User: The target is an acyl carrier protein from Myceligenerans: MSSLDDTTERYIKNLICDILDVNPSDVSETSPLARHGADSLATIEIITRLEQTLGITIERQDVPRMADLAGVYDVVAEAGRRKD
The starting nanobody, numbered sequentially along its chain, is: QVQLQESGGGLVQAGGSLTLSCAVSGLTSSVNVIGWFRQAPGKEREFVAAIIWGDGSTYYTDSVKGRFTISRDNAKNTVFLQMNSLKPEDTAVYYCAAGRFGVFFGIDKPEDYDYWGQGTQVTVSS

Backbone model:
């Protein structure tokens, strides 16, 4: 139940699936990204690309919440609200 | 100041192809998406396709998927819309637009685009 624009959610999902080399149709909002191959390096790449494209800062304490798409959407939405 | 100039419109028979170009000048750091919109007589502008400037990601409205391709020339600030398998329903004035995509700004909303070209007419005869 993120407050993100639908096209922003679609962008995030496609970016993550591209980095993990998985089909978006195979990833639900609650399936753990680690099951789809997300490791420390993939997570750093995801964060870097999200920060660059969306102009946000993702805080280190929020990274553990990014275990699935739902968590990623929430973290991104919260980061967007902090951005002036 | 950001300026957008469309070209490549014209008259084409159904099933034909056209390539639209959008020359972009005066880009600022606040612009991160270039999109194509179209407006048929008596209708509001509708989203066609967009490309995110930084990573090249592309988006299309459903009615043009598989027929239209948006791309850019890395050496020039030019965005292209390749239109194949054209239908009479594609008849419209096509606008290039530059805007802000972000956490709360979408790709497919005209109100999120700050700069607009003057438009180029595409007419598809049956």
């Amino acid at each position: 139940m993120s407050s993100l624009d639908d096209t922003t959610e679609r962008y995030i999902k496609n970016l993550i699936c591209d980095i993990l080399d998985v089909n978006p149709s195979d990833v639900s909002e609650t399936s753990p990204l680690a099951r789809h191959g997300a490791d420390s390096l993939a997570t750093i790449e995801i964060i870097t690309r999200l920060e660059q494209t969306l102009g946000i800062t993702i805080e280190r304490q929020d990274v553990p919440r990014m275990a699935d798409l739902a968590g990623v959407y929430d973290v991104v939405a919260e980061a967007g609200r902090r951005k002036d | 100041q950001v300026q957008l100039q469309e070209s490549g419109g014209g008259l084409v028979q159904a099933g034909g192809s056209l390539t639209l170009s959008c020359a972009v000048s005066g880009l600022t750091s606040s612009v991160n998406v270039i999109g194509w919109f179209r407006q048929a007589p008596g209708k509001e502008r509708e989203f066609v396709a967009a490309i995110i400037w930084g990573d090249g990601s592309t988006y299309y409205t459903d009615s043009v998927k598989g027929r239209f391709t948006i791309s850019r020339d890395n050496a020039k600030n030019t965005v292209f819309l390749q239109m194949n398998s054209l239908k009479p329903e594609d008849t419209a004035v096509y606008y290039c637009a530059a805007g802000r995509f972000g956490v709360f700004f979408g790709i497919d909303k005209p109100e999120d685009y700050d700069y607009w070209g003057q438009g180029t007419q595409v007419t598809v005869s049956s």

Advisor: All structures and changes in binding here are computed, not measured.

User: Is the target predicted to be bound less tightly with glycine in place of the binder's Tyr59, tryptophan in place of Phe101 and glutamate in place of Ile107?

Advisor: Yes, far less tightly, with no reliable pose. Originally, Tyr59 in CDR2 rests on target Arg10 and Tyr11. In CDR3, Phe101 covers target Thr8, Tyr11, Thr53 and Leu54, and Ile107 meets target Thr7. With three contact residues changed together, none can be singled out.

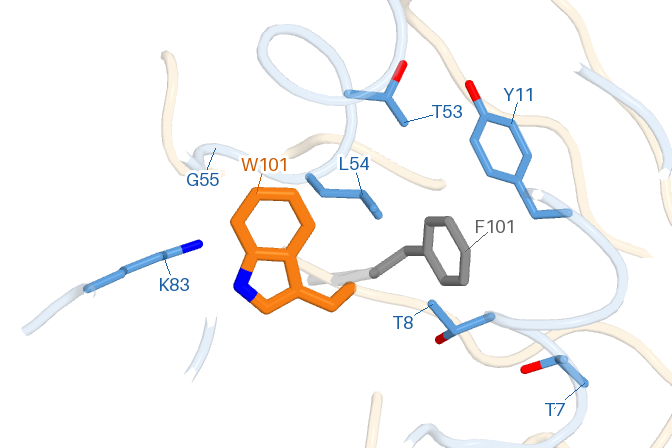
Tryptophan in place of Phe101 near target Tyr11, Thr53 and Leu54, with old side chains gray, new ones orange and target residues blue. Dashes in these pictures mark polar contacts in a single prediction; the text goes by what most predictions agree on, which may be fewer bonds.

User: Would isoleucine in place of the binder's Gly54 be expected to weaken binding?

Advisor: No, predicted binding improves. This CDR2 glycine has no stable contact, whereas isoleucine lies against target Gln52 and Thr53, probably burying extra surface. This becomes the best design so far.

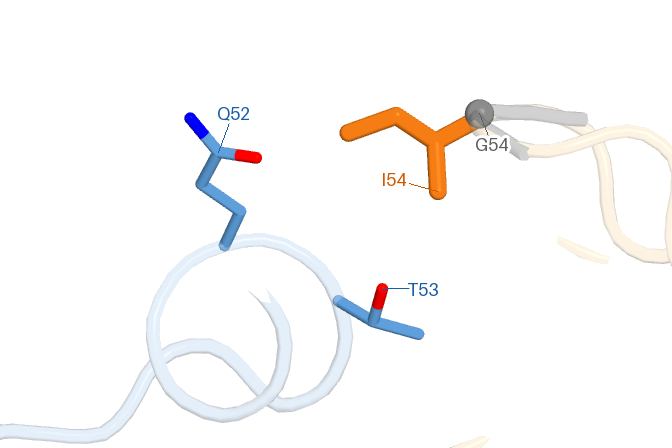
Isoleucine in place of Gly54, beside target Gln52 and Thr53.

User: Can serines in place of the binder's Asp55 and Lys109 beat that design?

Advisor: No, the prediction falls far short and yields no dependable pose. Asp55 in CDR2 hydrogen-bonds to target Tyr11, and Lys109 in CDR3 forms salt bridges with target Asp5 and Asp6. Short, neutral serine plausibly cannot fill one or both roles.

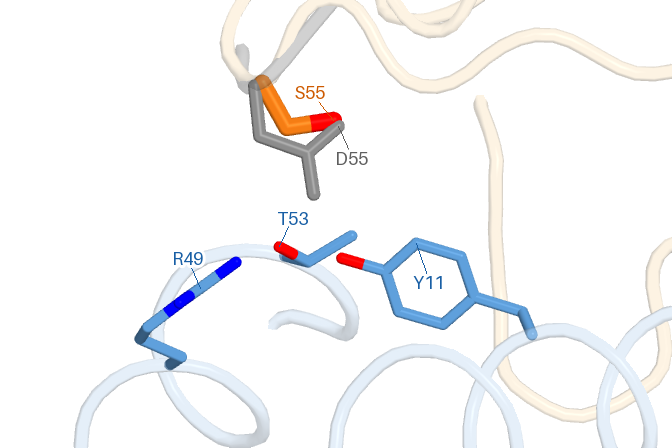
Serine in place of Asp55, near target Tyr11, Arg49 and Thr53.

User: Do alanine in place of the binder's Ser57 and glycine in place of Lys109 help, hurt or change nothing?

Advisor: They hurt predicted binding badly. Position 57 in CDR2 only grazes target Tyr11 either way, while glycine loses the salt bridges to target Asp5 and Asp6. That loss is the likelier cause, though this trial doesn't isolate it.

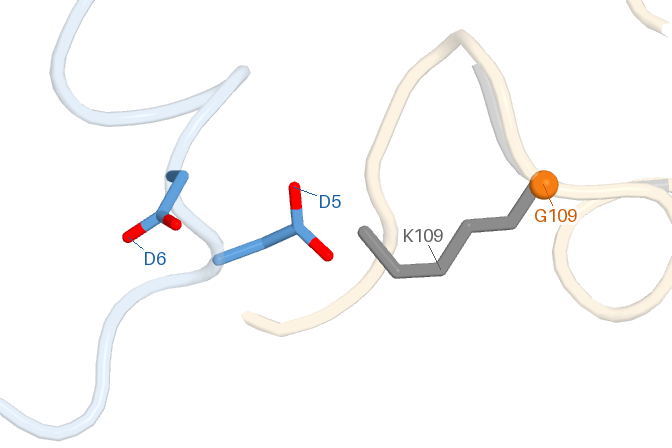
Glycine in place of Lys109, with target Asp5 and Asp6.

User: Does modelled binding loosen with glycine in place of the binder's Asp108?

Advisor: Yes, greatly. Removing this CDR3 charge near target Asp5 and Asp6 should relieve repulsion, but the aspartate also leans on target Thr7, which glycine hardly reaches. Lost packing or a floppier loop may outweigh the relief.

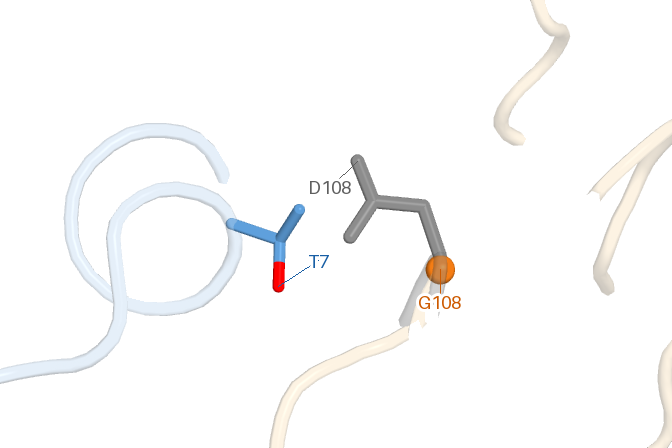
Glycine in place of Asp108, beside target Thr7.

User: Would a binder with glycine in place of Asn32 and methionine in place of Phe101 bind less well?

Advisor: Yes, less well in the model. Glycine loses the hydrogen bond from Asn32, in CDR1, to the backbone of target Thr53. Methionine keeps target Tyr11 and Leu54 but gives up Thr8 and Thr53. Either loss could matter.

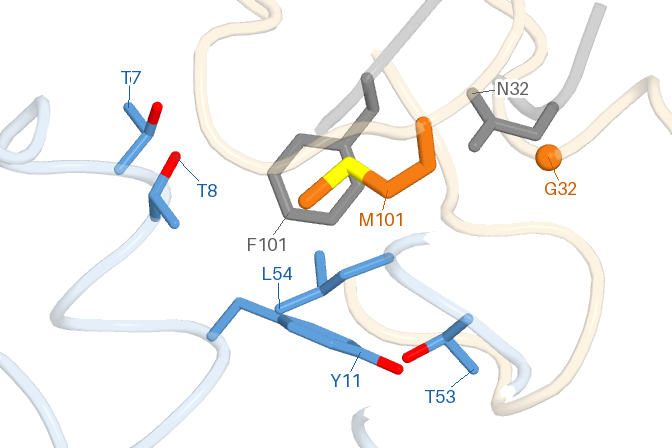
Methionine in place of Phe101 and glycine in place of Asn32, with target Tyr11, Thr53 and Leu54.

User: Can leucine in place of the binder's Ile54, with valine in place of Ile107, outdo the best design so far?

Advisor: No, it is predicted to fall far behind, without a trustworthy pose. The isoleucines sit against target Gln52 and Thr53, and Thr7, respectively. Both mutations are conservative, and the contacts don't explain so large a drop.

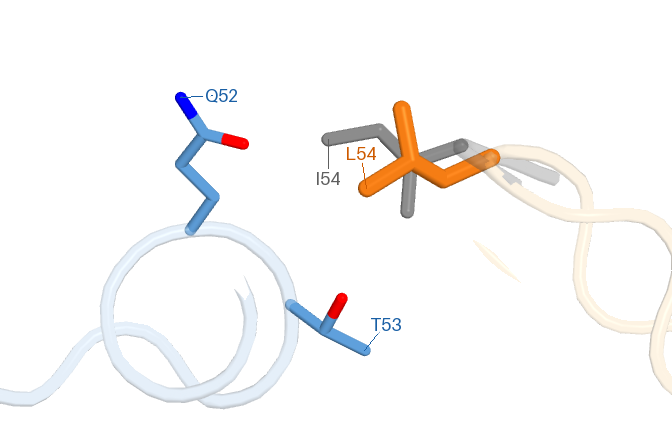
Leucine in place of Ile54, near target Gln52 and Thr53.

User: How do phenylalanine in place of the binder's Ile107 and glycine in place of Asp108 rate?

Advisor: They help predicted binding, and both carry forward. Phenylalanine keeps the packing and backbone hydrogen bond with target Thr7, while glycine removes the charge near target Asp5 and Asp6. The binder's Val103 and Gly106 gain backbone hydrogen bonds to target Asp5. Since this glycine alone does badly, the ring appears to make the difference, perhaps by steadying the loop.

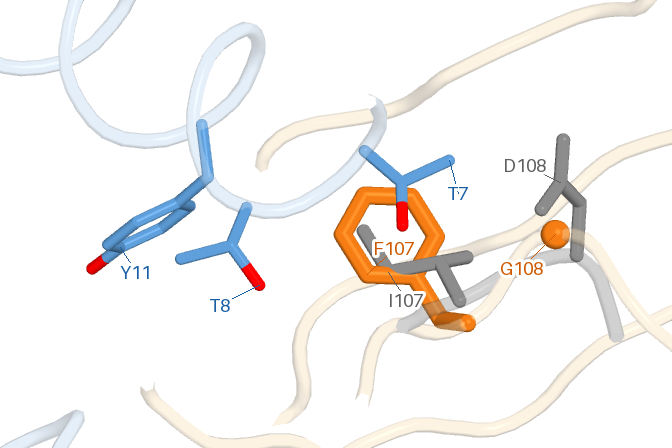
Phenylalanine in place of Ile107 and glycine in place of Asp108, with target Thr7, Thr8 and Tyr11.

User: Is the target held less tightly with tyrosine in place of the binder's Phe105?

Advisor: No, about equally in the prediction, so it isn't kept. Either CDR3 ring only brushes target Thr8. The new hydrogen bonds to target Asp5 disappear, perhaps offset by added packing on target Thr53 and Tyr11.

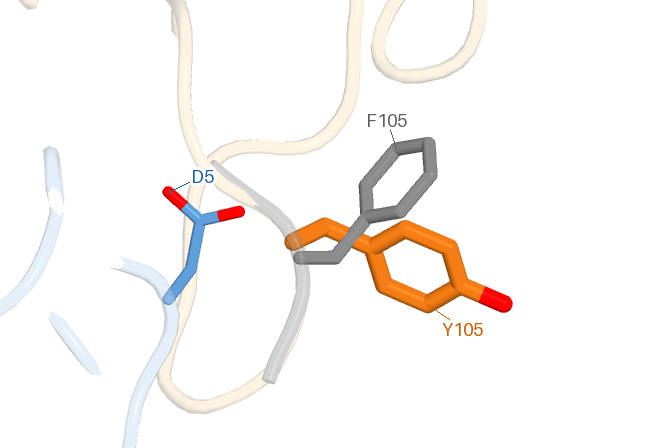
Tyrosine in place of Phe105, near target Asp5.

User: Would arginine in place of the binder's Tyr59 lower predicted affinity?

Advisor: Yes, sharply, and no convincing pose emerges. Tyrosine lies across target Arg10, Tyr11 and Asn14. Arginine removes that ring and would bring positive charge near target Arg10, both plausible penalties.

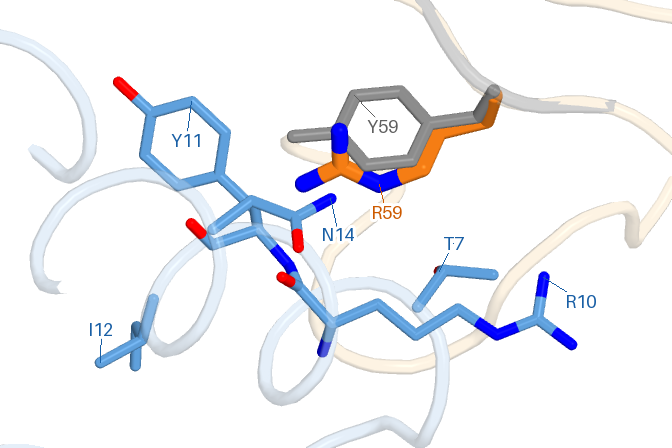
Arginine in place of Tyr59, near target Arg10, Tyr11 and Asn14.

User: Can the binder do better with glycine in place of Ser57, leucine in place of Arg100 and methionine in place of Phe105?

Advisor: No, its predicted binding is far weaker and its pose uncertain. Ser57 and Phe105 only skim the target, and Arg100 in CDR3 has no lasting contact. The contacts offer no explanation, though loop shape might.

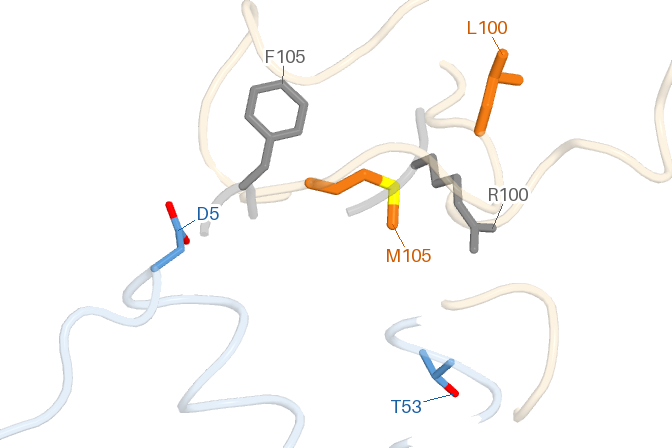
Methionine in place of Phe105 and leucine in place of Arg100, with target Asp5 and Thr53.

User: Is glutamine in place of the binder's Phe107 helpful, harmful or neutral?

Advisor: Very harmful, by prediction. The position loses both its packing and its backbone hydrogen bond with target Thr7, and the binder shifts. A flexible polar side chain seems unable to anchor the loop here.

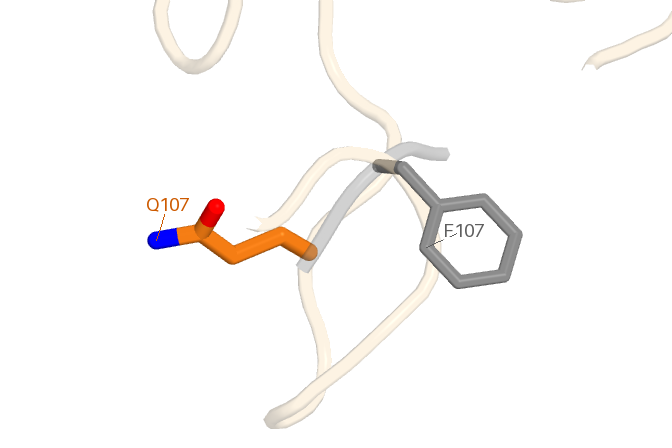
Glutamine in place of Phe107, with the old binder laid onto the new pose.

User: Is binding expected to slacken with phenylalanine in place of the binder's Tyr59, arginine in place of Gly102 and tyrosine in place of Phe107?

Advisor: Yes, drastically, leaving no reliable pose. The two rings, which rest on target Arg10, Tyr11, Asn14 and Thr7, change by only a hydroxyl each. Gly102 in CDR3 makes a backbone hydrogen bond to target Thr8, where arginine may not fit, but that remains a guess.

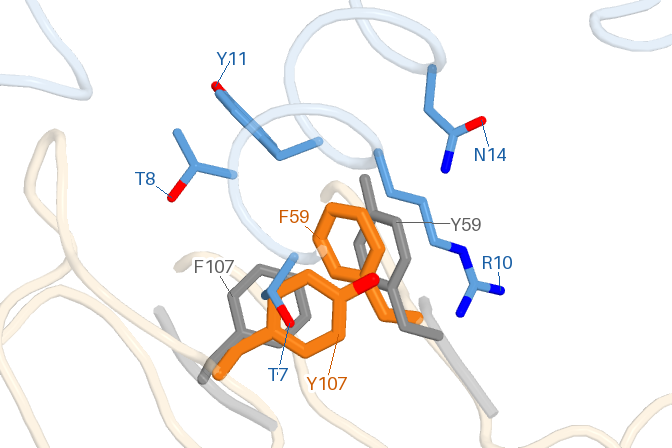
Phenylalanine in place of Tyr59 and tyrosine in place of Phe107, with target Thr7, Arg10, Tyr11 and Asn14.

User: Would leucine in place of the binder's Tyr59 bind less well?

Advisor: Yes, far less well in the model. Leucine touches target Thr7 and Tyr11 but leaves Arg10 and Asn14. The pose moves, and the binder's Phe101 comes off target Tyr11 and Leu54. Hydrophobicity alone apparently cannot replace tyrosine's broad ring.

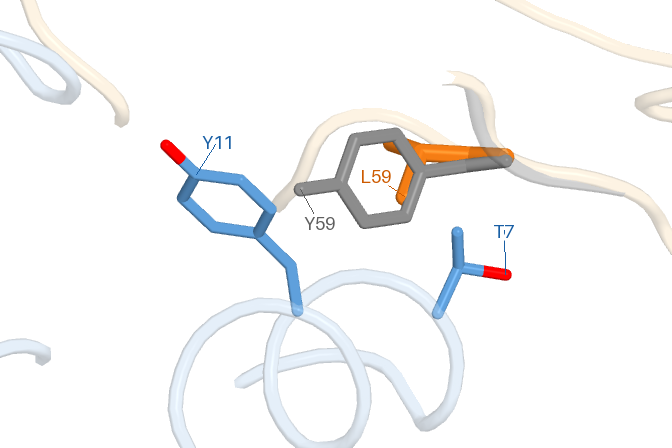
Leucine in place of Tyr59, with target Thr7 and Tyr11.

User: Can asparagine in place of the binder's Ile54, with leucine in place of Phe101, come out ahead?

Advisor: No, the prediction is far poorer, with no credible pose. Ile54 meets target Gln52, and Phe101 spans target Tyr11, Thr53 and Leu54. Both mutations reduce nonpolar surface, so either could be responsible.

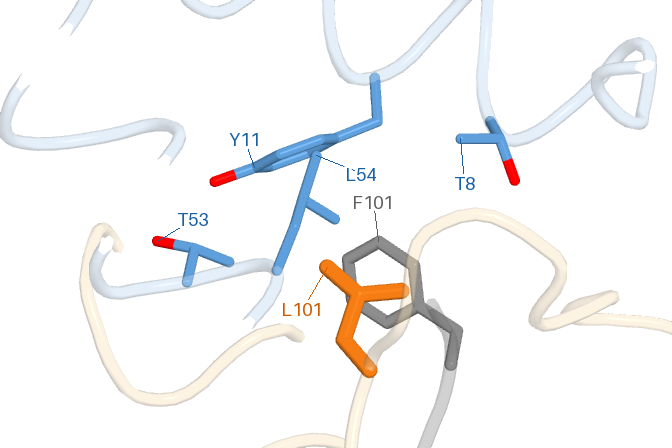
Leucine in place of Phe101, near target Tyr11, Thr53 and Leu54.

User: What is the verdict on tyrosine in place of the binder's Phe105, serine in place of Gly108 and asparagine in place of Asp112?

Advisor: They improve predicted binding, giving a new best design so far. Positions 105 and 108 still touch the target only lightly, while asparagine removes a CDR3 negative charge near target Asp5. The tyrosine alone is neutral, so reduced repulsion or a firmer loop with serine may explain the gain.

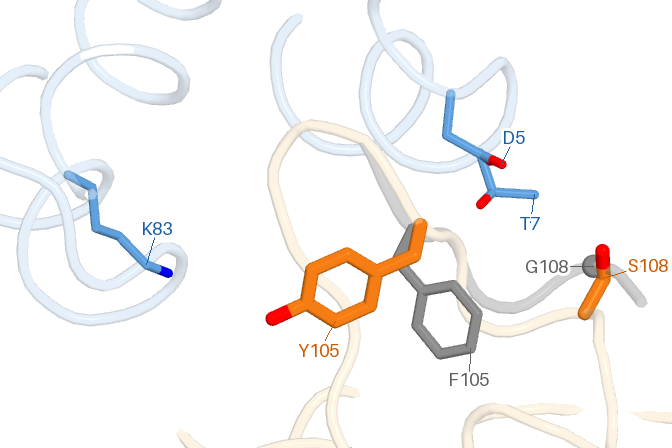
Tyrosine in place of Phe105 and serine in place of Gly108, with target Asp5, Thr7 and Lys83.

User: Does predicted binding weaken with aspartate in place of the binder's Ser57, phenylalanine in place of Tyr105 and leucine in place of Phe107?

Advisor: Yes, by a lot, and the pose is unresolved. Ser57 and Tyr105 are marginal contacts, whereas Phe107 presses on target Thr7. Losing that ring is a reasonable suspect, as is the new charge near target Tyr11.

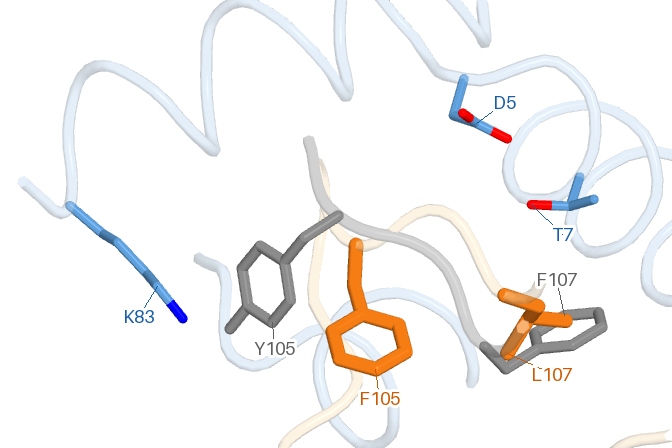
Leucine in place of Phe107 and phenylalanine in place of Tyr105, with target Asp5, Thr7 and Lys83.

User: Which design is best overall, and what does this target want?

Advisor: The best carries Ile54, Tyr105, Phe107, Ser108 and Asn112, and is predicted to bind far better than the start: QVQLQESGGGLVQAGGSLTLSCAVSGLTSSVNVIGWFRQAPGKEREFVAAIIWIDGSTYYTDSVKGRFTISRDNAKNTVFLQMNSLKPEDTAVYYCAAGRFGVFYGFSKPENYDYWGQGTQVTVSS

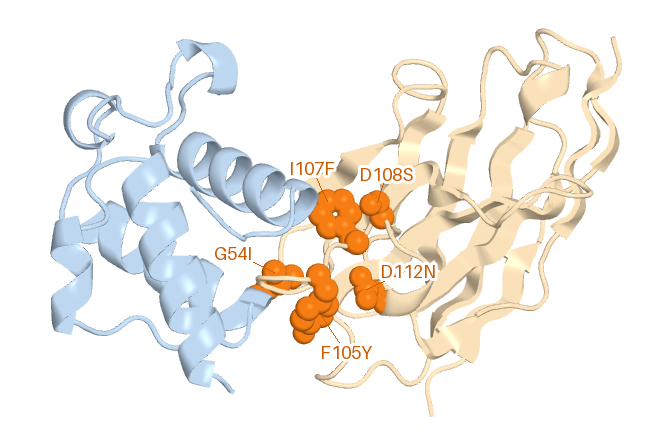
The final complex, target pale blue and binder pale orange, with side chains that differ from the start as orange spheres.

The predictions favor aromatic rings at three binder positions: Tyr59 on target Arg10 and Tyr11, Phe101 on target Tyr11, Thr53 and Leu54, and Phe107 on target Thr7. The binder's Val103 and Phe104, never varied, add nonpolar packing around target Val76, Gly80 and Arg81.

Polar support comes from binder Asn32 bonding to target Thr53, binder Asp55 pairing with target Tyr11 and Arg49, and CDR3 backbone bonds to target Asp5, Thr7 and Thr8. Isoleucine is favored over glycine at binder position 54, and Lys109 seems worth keeping, although neither holds a steady contact in the final model.

The predictions argue against arginine or leucine at binder position 59, glutamine at 107 and, more tentatively, replacing Phe101 or Gly102. Shedding negative charge near target Asp5 looks useful, but is favored only in designs that also carry Phe107.